# Design review: a minibinder for immunity protein Imm1

Target, Imm1: MSVRLNKKALEHARKLVKQGKVVHDERDDWSEDAPSTDDENRFIDKHGWDEYALWHLGEDPDASEETKGRFSFPYGDFSKVHRCAVISLESRAAQNDHDDIAEETKRLLERIDGE

Starting binder, 66 residues: VLSDAEVRDYYHSASNMLGDKEFEAAIYDRMAPIIRRAIAGGDRQAAQRALRRRFEREYDEFYARR

The predicted pose of the binder on its target:
């Protein structure tokens, strides 16, 4: 088991939700709303890998620090948190025994939906 | 024409929401030619959205057989 909760990204997501920077999209929209590969590469080129990491709740400490494979469970579009991404993350994390990620994602979704 | 590194780029971007390194390793050889064909078709954004939906189906099918 190598993927762990990225706590810095969780705090980053929490701040975005508190600031109202959330897209309230529907379940099943994330496949269509997620940034493209080209968008990701442009973001990394402009902002660096530390900023890319903040947009992913999962981190594989065994992977190289400057690779996309180190980071999983994206939750937004590099500007706002996407509700549909958070829904998808919670489901997938629960399926794969990432209980800490699943719990924190559930709480994040409750904040998005309940204020 | 996509390089091997670019194919891996699209692969990781399409599968990273699943958070399952074993699944990702297991299906790469199947998905790489599919990625090459989809992206070569011209509309990369539409192709990438379709690839993400394909990964969701492959993931569910992968574990339905276990």
């Amino acid at each position: 088991m190598s993927v762990r909760l990225n706590k810095k990204a969780l705090e980053h997501a929490r701040k975005l939700v508190k600031q109202g920077k959330v897209v309230h999209d529907e379940r099943d929209d994330w496949s269509e709303d997620a940034p493209s590969t080209d968008d990701e590469n442009r973001f990394i080129d402009k902002h660096g890998w530390d900023e890319y990491a903040l947009w992913h709740l999962g981190e594989d400490p065994d992977a190289s620090e400057e690779t996309k494979g180190r980071f999983s469970f994206p939750y937004g579009d590099f500007s706002k948190v996407h509700r549909c991404a958070v829904i998808s993350l919670e489901s997938r994390a629960a399926q794969n025994d990432h209980d800490d990620i699943a719990e924190e994602t559930k709480r994040l979704l409750e904040r998005i939906d309940g204020e | 024409v996509l390089s091997d590194a670019e194919v891996r780029d699209y692969y990781h971007s399409a599968s990273n929401m699943l958070g399952d390194k074993e699944f990702e390793a297991a299906i790469y050889d199947r998905m790489a030619p599919i990625i090459r064909r989809a992206i070569a078709g011209g509309d990369r954004q539409a192709a990438q959205r379709a690839l993400r939906r394909r990964f969701e189906r492959e993931y569910d099918e992968f574990y339905a057989r276990r």

The site included the target's acidic stretch from Trp30 to Glu40, a segment from Lys68 to Pro74, and a helix bearing Arg92 and Asn96. The binder met it mainly through helices 1 and 3 and the loop after helix 1.

Every complex described here was modelled, and every outcome was a prediction rather than a measurement. Each trial mutated the reference, meaning the best binder so far, and was compared with it. Residues belong to the binder unless marked as the target's.

## 1. Positions 18 and 56

Leucine 18 to methionine, with glutamate 56 to aspartate, was predicted to bind about as well, so the reference stayed. Met18 still lay against target Arg92, and the shorter Asp56 kept its salt bridge to that residue. A backbone hydrogen bond from position 18 to target Asn96 disappeared, while Met17 reached target Ser88.

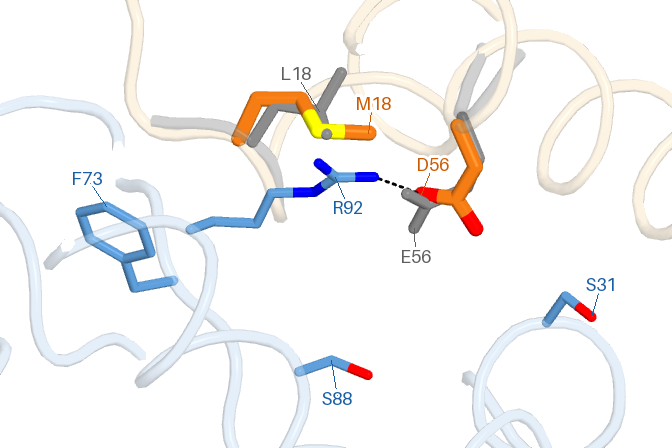
Leucine 18 to methionine and glutamate 56 to aspartate near target Ser88 and Arg92, with old side chains gray, new ones orange and target residues blue. Throughout, dashed lines are the polar contacts of just the one model drawn; the description keeps to bonds found in a majority of the models.

## 2. Positions 13 and 48

Serine 13 to leucine and glutamine 48 to glutamate gave a design expected to bind more strongly, which became the reference. Leu13 gave up hydrogen bonds to target Thr37 and Glu40 but stayed against the threonine, to which Glu48 still hydrogen-bonded. Met17 gained contact with target Ala85, Ser88 and Leu89. Better burial of the methionine may have helped, though neither mutation could be credited alone.

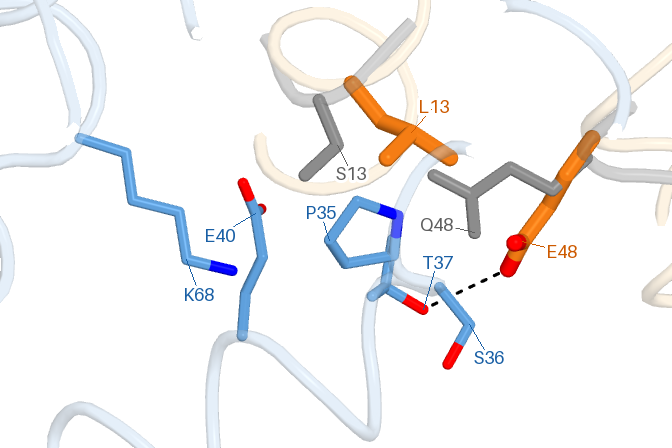
Serine 13 to leucine and glutamine 48 to glutamate, near target Ser36, Thr37 and Glu40.

## 3. Positions 10 and 52

Tyrosine 10 to threonine, with arginine 52 to valine, left predicted binding essentially unchanged, and neither was kept. Thr10 only grazed target Thr37, while Val52 retained target Ser31 but lost target Ala34 and Pro35. The contacts of the longer side chains appeared dispensable here.

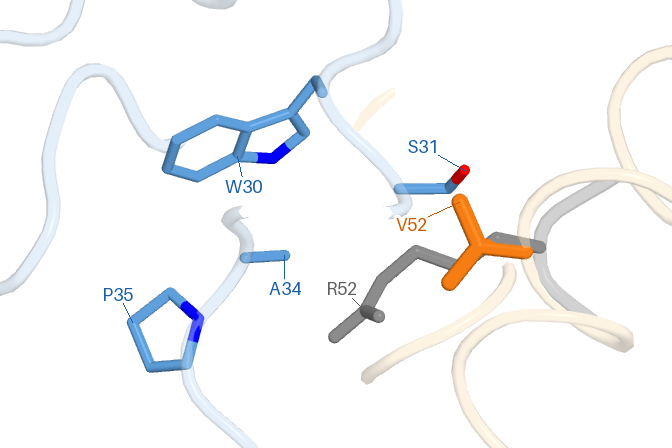
Arginine 52 to valine, near target Ser31, Ala34 and Pro35.

## 4. Positions 59 and 63

With tyrosine 59 to asparagine and tyrosine 63 to leucine, the design was predicted to bind better, and both were carried forward. Asn59 hydrogen-bonded to target Arg92 as well as target Asn96. Leu63 rested on the latter, whereas Tyr63 had made no lasting contact. These gains apparently outweighed the loss of Glu56's salt bridge to target Arg92.

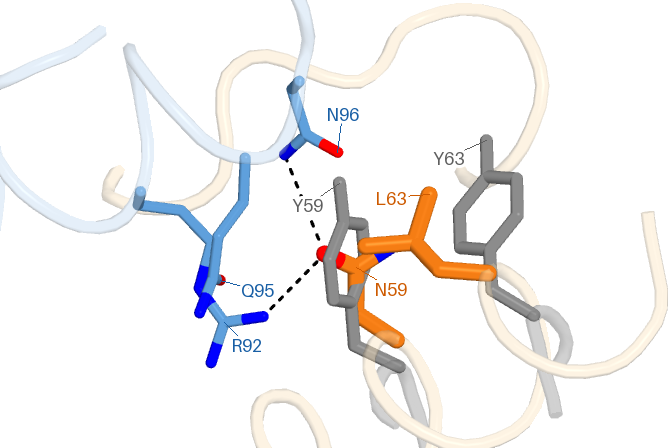
Tyrosine 59 to asparagine and tyrosine 63 to leucine, near target Arg92, Gln95 and Asn96.

## 5. Position 45

Glutamine 45 to arginine was expected to make a stronger binder and joined the reference. The glutamine had no consistent partner, but the arginine hydrogen-bonded to the backbone of target Ala34. Its greater length probably brought a donor within reach of that carbonyl.

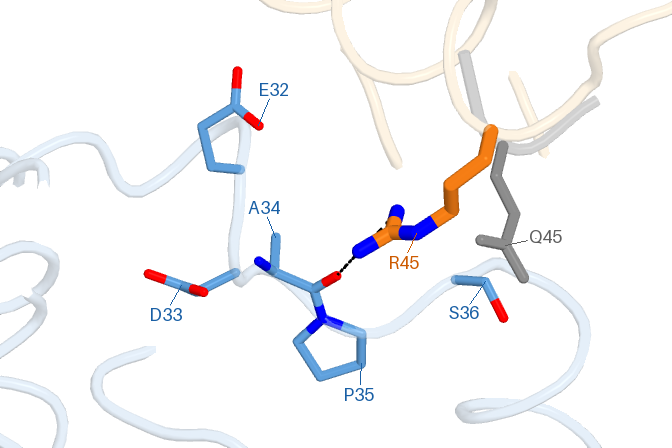
Glutamine 45 to arginine, near target Asp33, Ala34 and Ser36.

## 6. Position 9

Aspartate 9 to glutamate was predicted to bind worse and was dropped. Glu9 kept the salt bridge to target Lys68 and added a hydrogen bond to target Asn41, while His12 lost one to target Tyr52. That exchange did not clearly explain the decline.

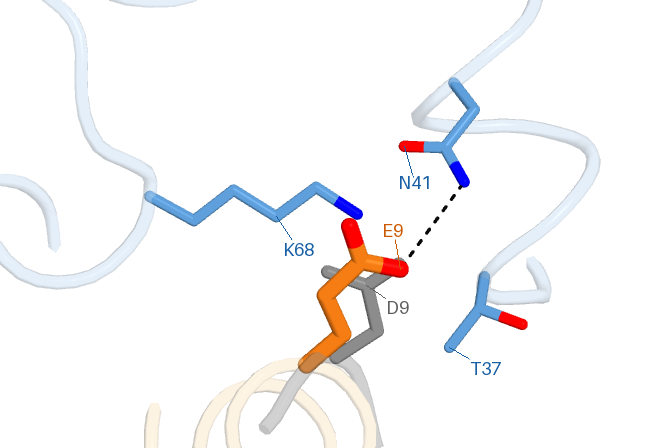
Aspartate 9 to glutamate, near target Asn41 and Lys68.

## 7. Position 59

Reverting asparagine 59 to tyrosine made no real difference to predicted binding, so Asn59 stayed. The ring lay against target Arg92 and Asn96, hydrogen-bonding only to the latter. Glu56 regained its salt bridge, and Leu63 left target Asn96. The tie suggested that trial 4 owed more to Leu63 than to Asn59.

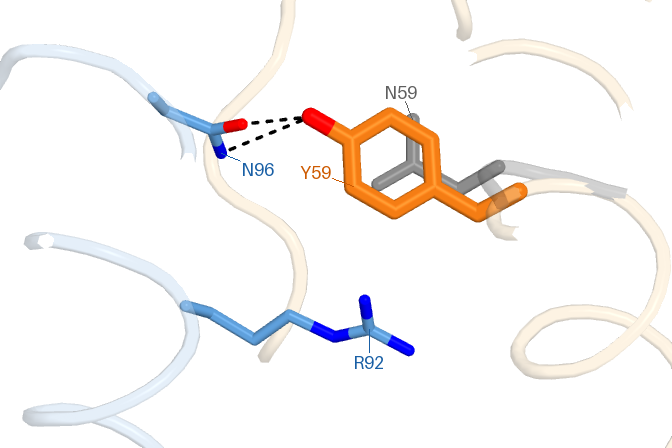
Asparagine 59 to tyrosine, near target Arg92 and Asn96.

## 8. Positions 11 and 59

Tyrosine 11 to phenylalanine, with asparagine 59 to tyrosine, was predicted to bind better and became the reference. Tyr59 again lay against target Arg92 and hydrogen-bonded to target Asn96. Because that mutation alone had been neutral, Phe11 was the likely source of the gain. Position 11 had no regular target contact before or after, so any benefit from removing its hydroxyl was presumably indirect.

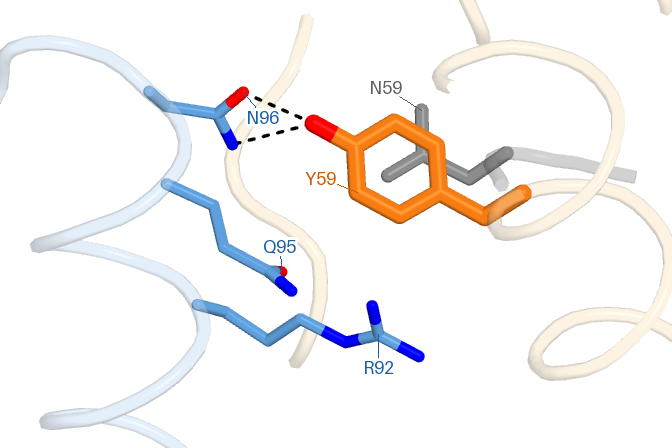
Asparagine 59 to tyrosine, near target Arg92, Gln95 and Asn96.

## 9. Positions 49 and 59

Arginine 49 to proline and tyrosine 59 to leucine were expected to make a far weaker binder and were discarded. Pro49 lost the salt bridge to target Glu32 and contact with target Ser31, while Leu59 could not hydrogen-bond to target Asn96. Proline, lacking a backbone amide hydrogen, may also have disrupted helix 3.

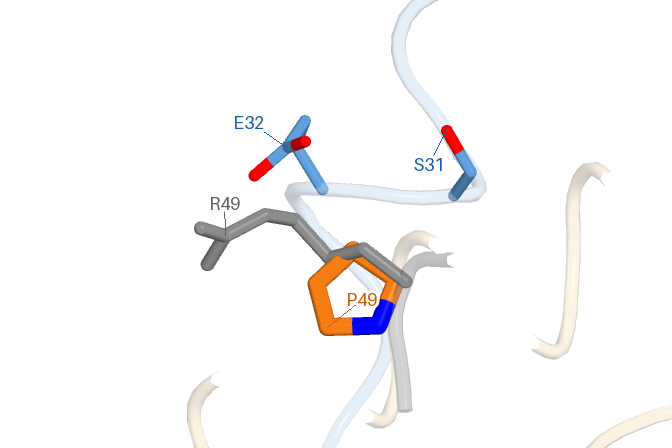
Arginine 49 to proline, near target Ser31 and Glu32.

## 10. Positions 44 and 52

Arginine 44 to asparagine, with arginine 52 to phenylalanine, was predicted to bind worse and was not kept. Neither residue at 44 engaged the target steadily. Phe52 met target Trp30 but lost the hydrogen bond to target Pro35, and Arg49 and Arg53 came away from target Ser31. Val52 had lacked the same bond without evident cost, so ring bulk or the change at 44 seemed likelier causes.

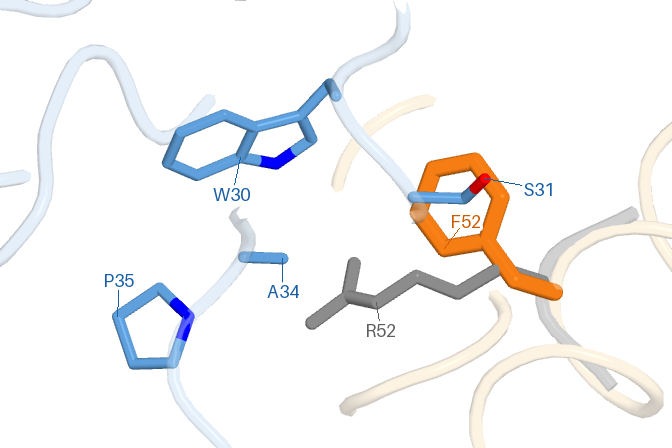
Arginine 52 to phenylalanine, near target Trp30, Ser31 and Pro35.

## 11. Position 48

After glutamate 48 to arginine, the design was predicted to bind far worse, and the reference stood. Glu48 had touched target Ser36 and hydrogen-bonded to both the backbone and side chain of target Thr37. Arg48 instead bonded to the backbone of target Ser31 and Ala34, both of which Arg52 lost. The threonine, at the start of a target helix, probably favored an acceptor, which arginine's side chain could not supply.

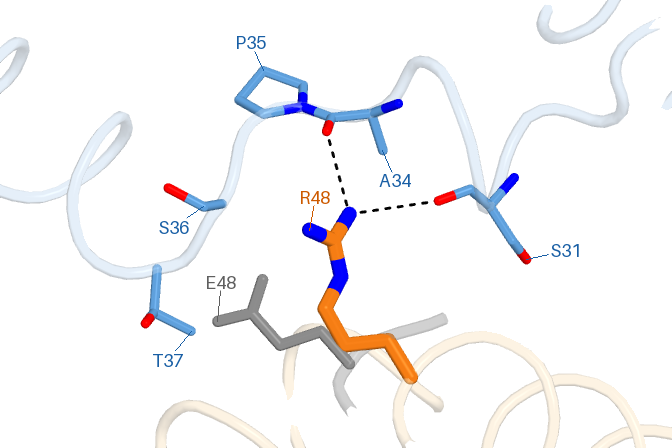
Glutamate 48 to arginine, near target Ser31, Ala34 and Thr37.

## 12. Positions 17 and 18

A weaker binder was expected from methionine 17 to isoleucine with leucine 18 to asparagine, and both were dropped. The branched Ile17 kept most of methionine's partners but missed target Ala85. Asn18 replaced packing against target Arg92 with a hydrogen bond and lost the backbone bond to target Asn96. Arg53 and Glu56 each lost a salt bridge too, suggesting effects beyond the loop.

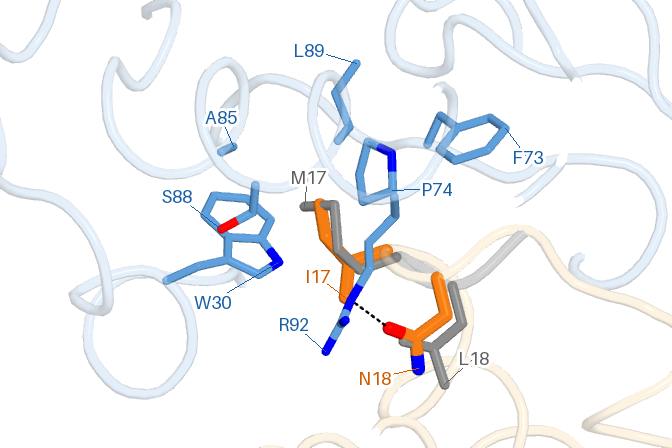
Methionine 17 to isoleucine and leucine 18 to asparagine, near target Trp30, Ala85 and Arg92.

## 13. Positions 12 and 48

Histidine 12 to tyrosine, with glutamate 48 to aspartate, was predicted to bind worse and was set aside. Tyr12 added contact with target Gly69, and Asp48 preserved the hydrogen bonds to target Thr37. However, Met17 withdrew from target Ser88 and Leu89, perhaps because the larger ring or shorter acid shifted the binder.

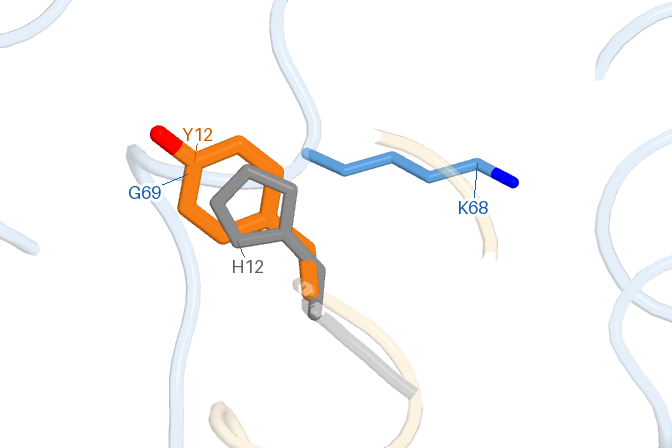
Histidine 12 to tyrosine, near target Lys68 and Gly69.

## 14. Position 53

Arginine 53 to glutamate was expected to bind comparably and was not adopted. Glu53 still touched target Ser31 but lost the salt bridges to target Asp29 and Glu32. Those bridges apparently contributed little, as is common for ion pairs exposed to water.

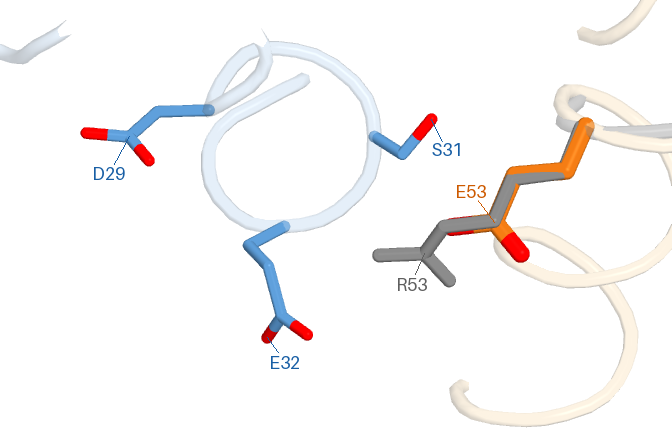
Arginine 53 to glutamate, near target Asp29, Ser31 and Glu32.

## 15. Positions 48 and 66

With glutamate 48 to aspartate and arginine 66 to glutamate, the design was predicted to bind worse, leaving the reference in place. Asp48 kept glutamate's contacts, Glu66 lost a faint touch on target Asn96, and Arg52 left target Ala34 and Pro35. Aspartate 48 had now appeared in two poorer designs, which cast suspicion on its shorter reach without isolating it.

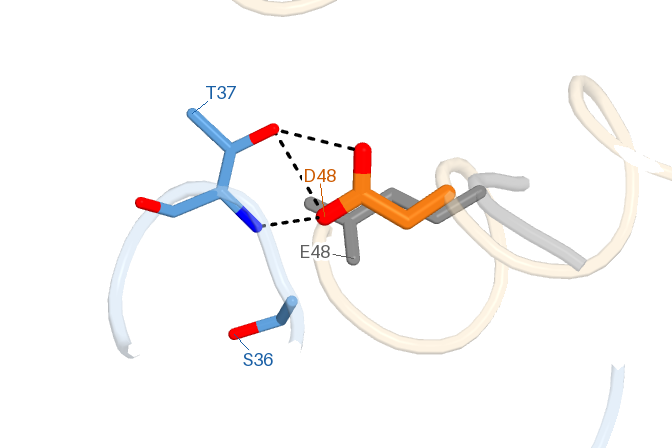
Glutamate 48 to aspartate, near target Ser36 and Thr37.

## 16. Position 13

Leucine 13 to histidine was expected to give a stronger binder and became the reference. His13 stayed against target Thr37 and added a hydrogen bond to the backbone of target Pro35, while Arg52 lost its own bond there and met target Trp30. Histidine probably suited this spot by combining leucine-like bulk with a donor that reached farther than serine's.

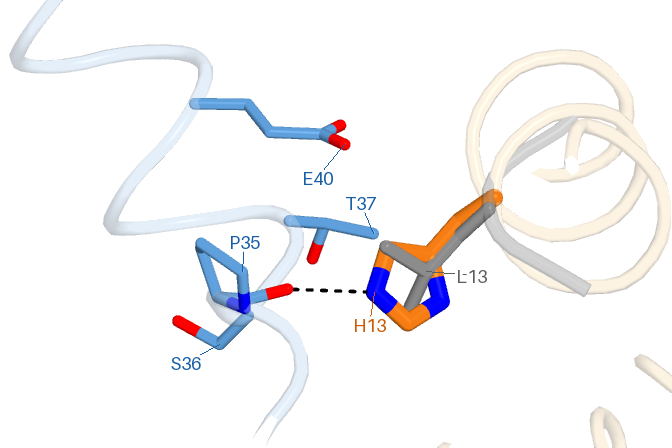
Leucine 13 to histidine, near target Pro35, Thr37 and Glu40.

## 17. Positions 12 and 17

Histidine 12 to tyrosine, with methionine 17 to alanine, was predicted to bind worse and was discarded. Tyr12 added contact with target Lys68, but Ala17 only brushed target Trp30 and Pro74 and no longer reached target Ala85, Ser88 or Leu89. Vacating this largely nonpolar patch was a plausible cause, although Tyr12 had also featured in the decline of trial 13.

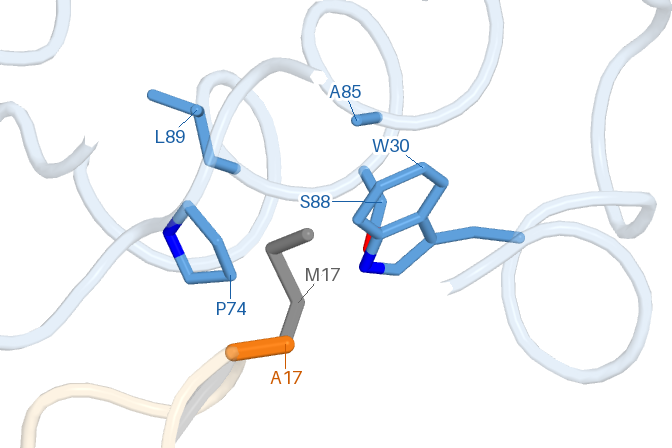
Methionine 17 to alanine, near target Trp30, Pro74 and Leu89.

## The final design and what the predictions favored

The best design came from trial 16: VLSDAEVRDYFHHASNMLGDKEFEAAIYDRMAPIIRRAIAGGDRRAAERALRRRFEREYDEFLARR

It differed from the start at Phe11, His13, Arg45, Glu48 and Leu63, and was predicted to bind far better, with a confidently modelled interface.

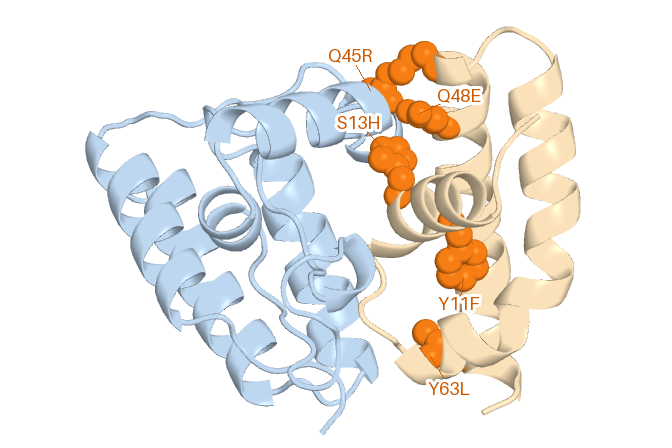
The final complex, with the target pale blue, the binder pale orange and side chains that differ from the start as orange spheres.

The predictions favored a long, unbranched nonpolar residue at 17, with methionine spanning target Trp30, Pro74, Ala85, Ser88 and Leu89, and Leu18 beside it against target Arg92. Along target Ala34 to Thr37, they favored side chains able to bond to the backbone: donors such as His13 and Arg45, and an acceptor at 48, preferably glutamate. They also preferred the shorter acid at 9, facing target Lys68, and apparently phenylalanine at 11 and leucine at 63. Either tyrosine or asparagine at 59 supplied a hydrogen bond to target Asn96, while position 53 tolerated charge reversal.

The clearest things to avoid were arginine at 48 and proline at 49 paired with leucine at 59. Designs with alanine or isoleucine at 17, tyrosine at 12, aspartate at 48 or phenylalanine at 52 were also predicted to bind worse, though each of these was tested only alongside another mutation.